The target is a pyrin domain-containing protein from Metatheria, the marsupials and their relatives; the sequence may represent just one domain.

Target sequence: KSKTPVAMDQHLTSSLDELVEHELRKFKRKLYHIALKKCYKPIPWGKLEPAHCDDLAQMLVKYYGEKYALEVTLKVLKAIHQQDVADMLLKKIQQGESGLGLSLSP

Starting nanobody: QVQLQESGGGLVQAGGSLRLSCAASGSTISGNRVTWYRQAPGKQREWVATMFRKGSLYYASSVEGRFTLSRDNAKNTVYLQMNSLKPEDTAVYYCNLALPSAPYWGQGTQVTVSS

The site is largely helical, with acidic residues (Asp17, Glu18, Glu23, Asp84, Asp87) alongside nonpolar Val85 and Met88 and basic Lys91 and Lys92. Residues are numbered sequentially along each chain, without an antibody numbering scheme. All structures and binding outcomes are computational estimates, and none has been measured. Each design mutates the template, meaning the best binder so far, and is compared with it.

The first design introduces Y59M in CDR2, where the binder's Tyr59 forms a backbone hydrogen bond to target Lys91. The predicted outcome for binding is essentially no change. Methionine keeps the bond, which needs no particular side chain. Tyr59 is retained.

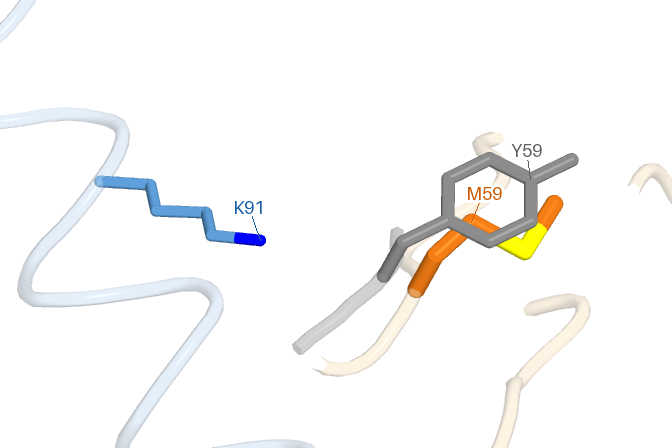
Y59M beside target Lys91, with the old side chain gray, the new one orange and target residues blue, as in all close-ups. These views use one predicted model apiece and draw its polar contacts as dashes; a bond that most other predictions lack is treated as absent in the text.

F52L replaces a CDR2 phenylalanine that rests against target Glu18, Asp84, Val85 and Met88. Once it is made, the binder is expected to grip more loosely than the template does. Leucine reaches only Glu18 and Met88, apparently giving up the ring's other contacts without compensation.

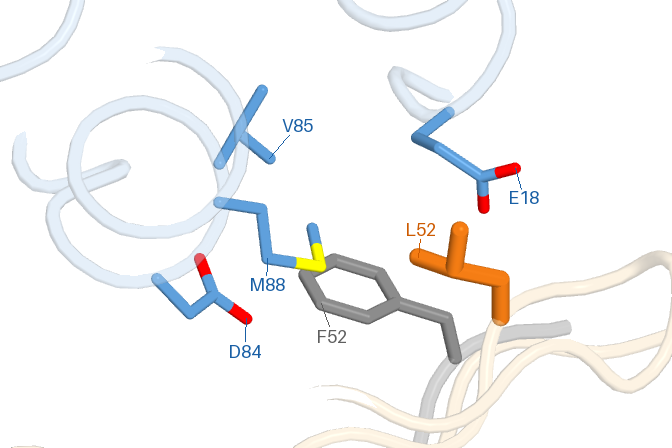
F52L with target Glu18, Asp84, Val85 and Met88.

T35H alters a CDR1 threonine that lies against target Asp84 and hydrogen-bonds to it. The binder bearing it underperforms the template in the prediction. Histidine keeps these interactions, but the nanobody repositions, probably to accommodate the ring. Despite new contacts elsewhere, binder Trp47 leaves target Asp84 and Asp87, and binder Thr50 loses its bond to Asp84.

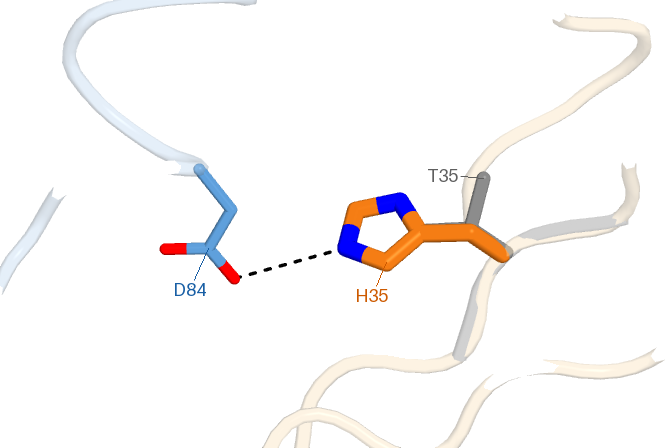
T35H with target Asp84, the old binder superimposed on the new pose.

A102Q lengthens a CDR3 residue that only grazes target His22. The change does not appreciably alter predicted affinity. Glutamine is equally peripheral, and Ala102 is retained.

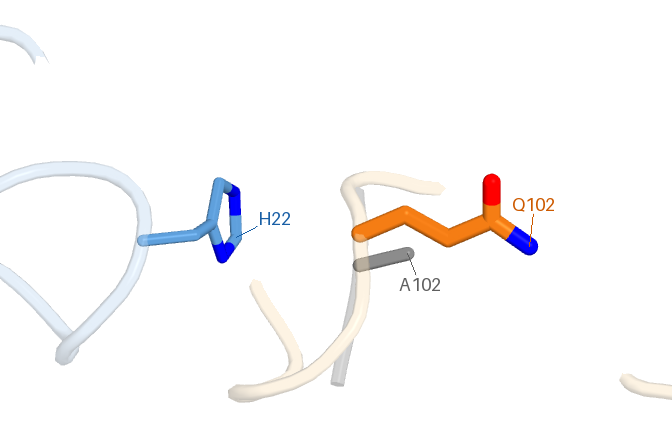
A102Q with target His22.

F52T exchanges the binder's ring beside target Glu18, Asp84, Val85 and Met88 for a small, branched, polar side chain. The computed outcome is a large improvement, and this design becomes the template.

Threonine touches only Glu18 and Met88, as leucine did, but its neighbors rearrange. Binder Arg33 settles against target Asp84, binder Tyr37 hydrogen-bonds to the Asp84 backbone, and binder Trp47 reaches target Lys91, although binder Thr50 loses its bond to Asp84. A compact residue at 52 plausibly lets the surrounding surface seat more closely.

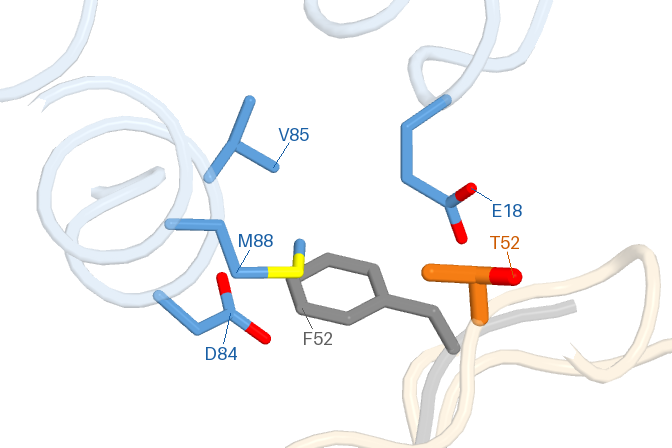
F52T with target Glu18, Asp84, Val85 and Met88.

S101G removes a CDR3 side chain that brushes target His22. With this mutation, the modelled grip is looser than the template's. Glycine only skims target Lys26, while binder Pro100 loses its backbone hydrogen bond to His22 and binder Trp47 leaves target Asp84. Added flexibility may unsettle the loop.

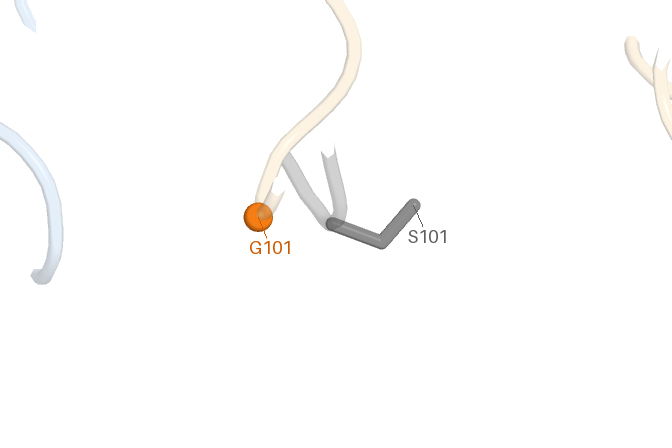
S101G, with the old binder superimposed on the new pose and no target residue near enough to draw.

R53Y replaces a CDR2 arginine that hydrogen-bonds to the backbone of target Asp17 and Glu18, bonds to Glu18 through its own backbone, and lies along Glu18 and Val20. This binder is predicted to underperform the template by a wide margin. Tyrosine still touches Glu18 and Val20, but the hydrogen bonds disappear, as does binder Arg33's salt bridge to Glu18. Surface contact alone seems insufficient here.

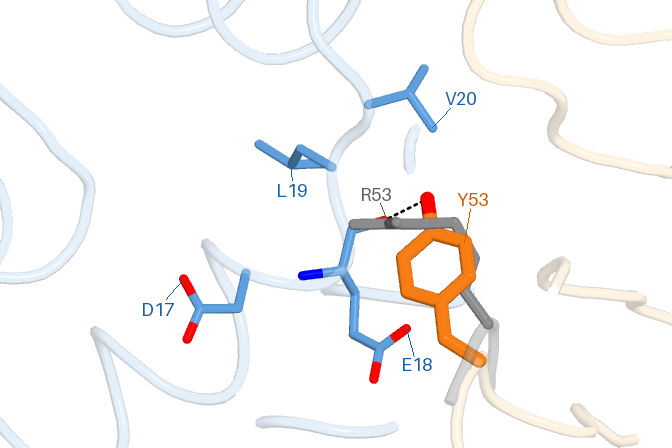
R53Y with target Asp17, Glu18, Leu19 and Val20.

T35R puts a long, positive side chain in place of the binder threonine bonded to target Asp84. The change decreases predicted affinity. The new arginine forms salt bridges with target Glu23 and Asp84 and a hydrogen bond to Gln82. However, the binder moves, and its Arg33 loses both the salt bridge and the hydrogen bond to target Glu18. Favorable charge apparently cannot offset disturbing this neighbor.

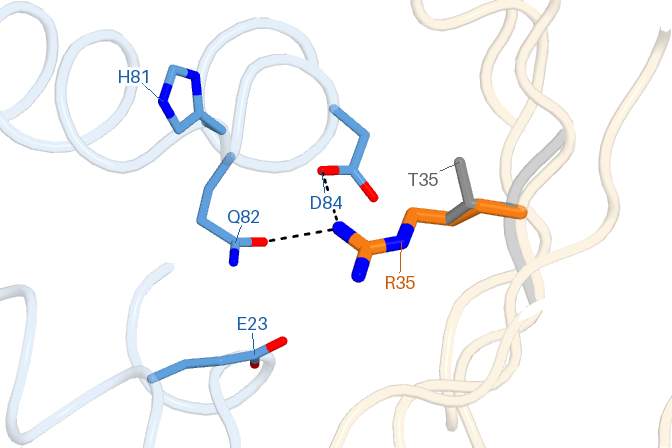
T35R with target Glu23, His81, Gln82 and Asp84, the old binder superimposed on the new pose.

R53D reverses the charge of the binder residue that holds the backbone of target Asp17 and Glu18. The predicted outcome is a steep decline. Aspartate makes none of arginine's bonds and sits close to Glu18, which probably repels it. Binder Arg33 again loses its salt bridge to Glu18.

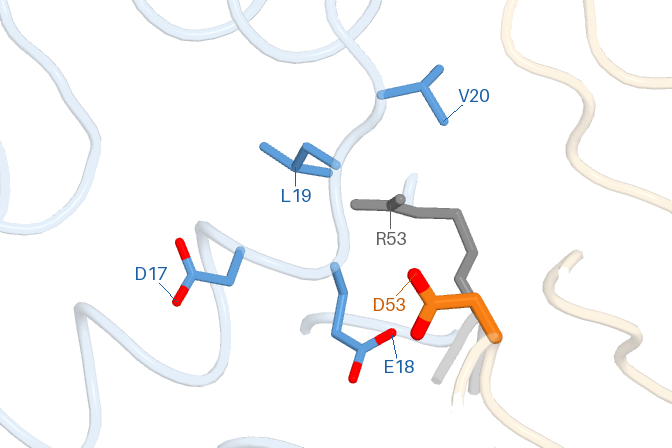
R53D with target Asp17, Glu18, Leu19 and Val20.

T35E introduces an acid where the binder's threonine hydrogen-bonds to target Asp84. Once it is made, the expected grip is far looser than the template's. No reliable binding arrangement emerges. Glutamate likely adds repulsion from Asp84 to the crowding suggested by histidine and arginine.

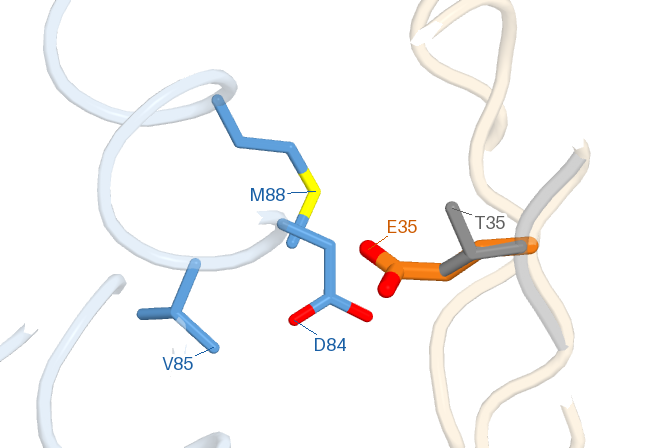
T35E with target Asp84, Val85 and Met88, the variant superimposed on the template's pose.

R33P replaces a central CDR1 arginine. In the template it forms salt bridges with target Glu18 and Asp84, hydrogen-bonds to Gln82 and the Glu18 backbone, and touches Val85. The proline variant falls far short of the template in the prediction, and its placement on the target is uncertain. Proline has neither charge nor hydrogen-bond donors with which to maintain this network.

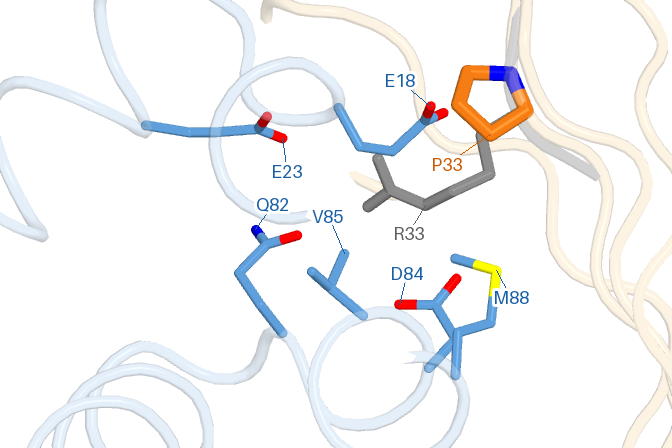
R33P with target Glu18, Glu23, Gln82, Asp84, Val85 and Met88, the variant superimposed on the template's pose.

T50Q lengthens a CDR2 residue that rests against target Met88. The change sharply decreases computed affinity. Glutamine keeps that contact and bonds to the target's Asp84 backbone, while binder Tyr37 engages target Asp87. Yet binder Trp47 leaves Asp84, binder Thr52 leaves Met88, and binder Glu64 loses its salt bridge to target Lys91. The longer side chain may push its neighbors out of position.

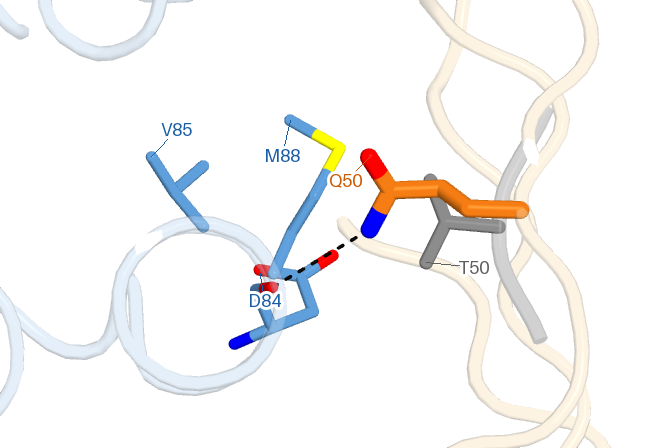
T50Q with target Asp84, Val85 and Met88.

Y58L replaces a CDR2 tyrosine lying against target Met88 and Lys92. The modelled outcome is a large decline. Leucine touches the same residues, so the contacts do not explain the result. A broad aromatic ring may simply cover these long side chains better.

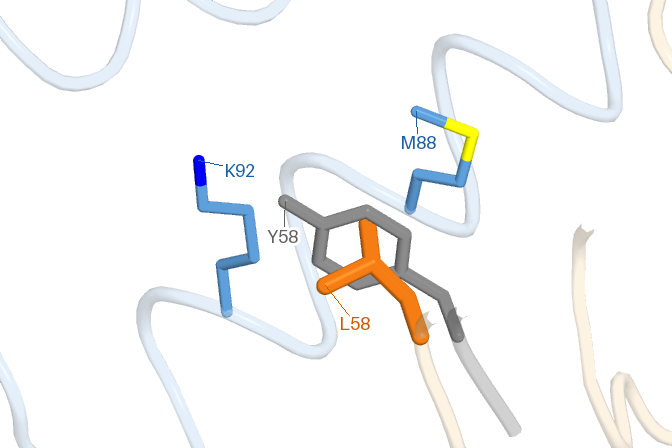
Y58L with target Met88 and Lys92.

T52M places a long, flexible side chain where the binder's threonine meets target Glu18 and Met88. With it, the binder is expected to hold the target far more loosely than the template does. Methionine keeps both contacts, but binder Arg33 loses its salt bridge to Glu18 and binder Trp47 leaves Met88. As with phenylalanine and leucine, extra bulk seems to hinder the neighbors.

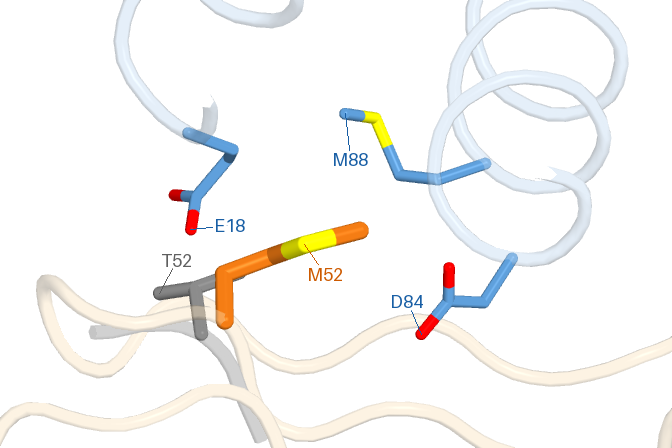
T52M with target Glu18, Asp84 and Met88.

R33G deletes the binder side chain that bridges target Glu18 and Asp84. The resulting binder is predicted to perform far below the template, and it cannot be placed with confidence. Since flexible glycine fails as rigid proline does, the missing arginine is the likely cause.

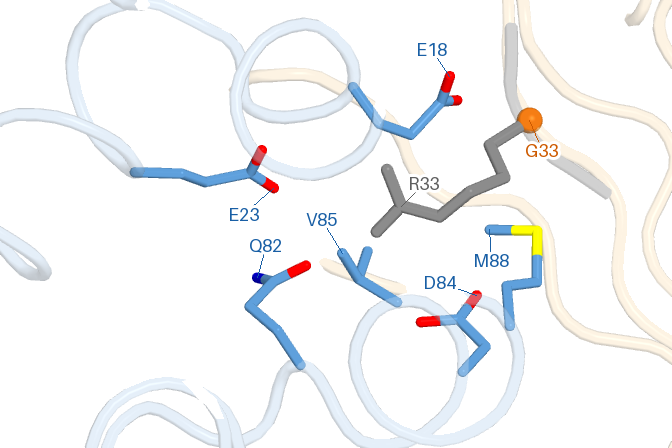
R33G with target Glu18, Glu23, Gln82, Asp84, Val85 and Met88, the variant superimposed on the template's pose.

R33H substitutes histidine for the same binder arginine between target Glu18 and Asp84. The change greatly decreases predicted affinity, and the modelled complex is again unreliable. Histidine can donate hydrogen bonds, but it is shorter and mostly uncharged at neutral pH, so it probably cannot span the acids.

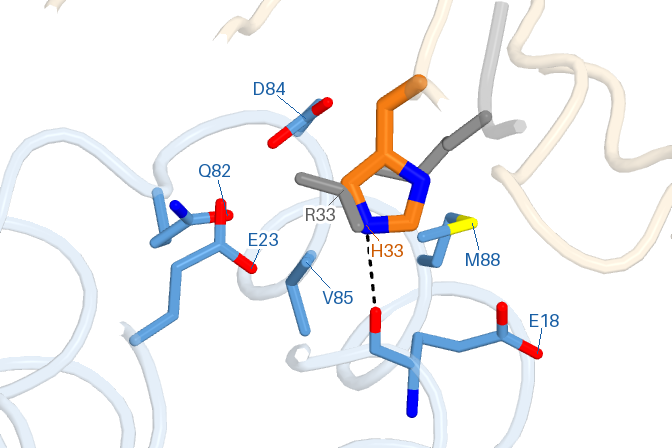
R33H with target Glu18, Glu23, Gln82, Asp84, Val85 and Met88.

Y59R adds positive charge at the binder position whose backbone bonds to target Lys91. The computed outcome is a decline. The bond persists, leaving no lost contact to account for this. Repulsion from Lys91 is possible and would fit the tolerance of neutral methionine.

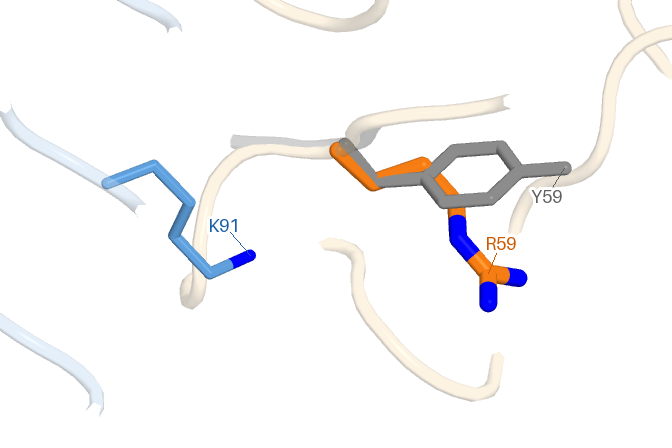
Y59R with target Lys91.

A98R extends a CDR3 alanine that has no consistent contact with the target. Once it is made, the binder is predicted to grip more tightly than the template does, and the mutation is kept. Arginine forms a salt bridge with target Glu23, hydrogen-bonds to the His81 backbone and lies against Gln82. It reaches much the same patch as arginine at 35 did, but apparently without displacing binder Arg33.

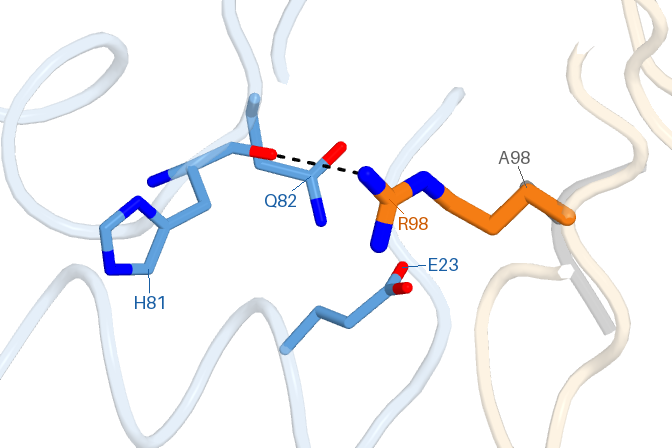
A98R with target Glu23, His81 and Gln82.

The best design overall carries F52T and A98R. Its modelled interface is confident, and it is predicted to bind far better than the starting nanobody.

Final sequence: QVQLQESGGGLVQAGGSLRLSCAASGSTISGNRVTWYRQAPGKQREWVATMTRKGSLYYASSVEGRFTLSRDNAKNTVYLQMNSLKPEDTAVYYCNLRLPSAPYWGQGTQVTVSS

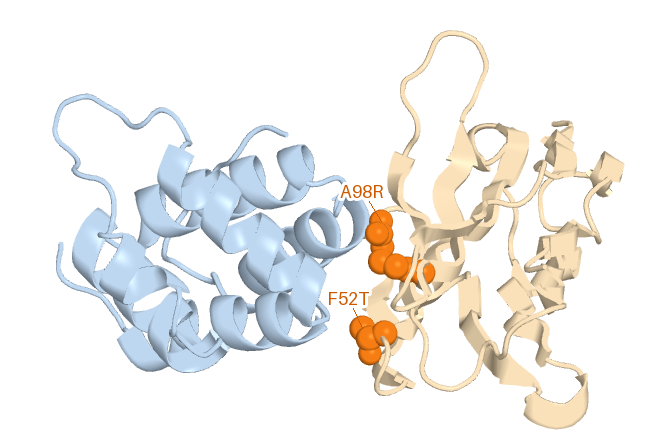
The whole final complex, with the target pale blue, the binder pale orange and the mutated side chains as orange spheres.

Against this target, the predictions favor long, positive hydrogen-bond donors facing the acidic patch. Binder Arg33 bridges target Glu18 and Asp84, binder Arg53 holds the backbone of Asp17 and Glu18, and binder Arg98 reaches Glu23. Between and beside them, small side chains are preferred, with threonine the best residue tried at binder positions 35, 50 and 52. Aromatic binder Tyr58 suits target Met88 and Lys92, and serine is favored over glycine at binder position 101. Framework Tyr37, Trp47 and Glu64 also contribute contacts but are untested by mutation.

The predictions disfavor replacing Arg33 or Arg53, placing acids near target Glu18 or Asp84, and putting arginine at binder position 59 beside target Lys91. They also disfavor added bulk in the center of the interface, where a new bond can come at the cost of established ones nearby.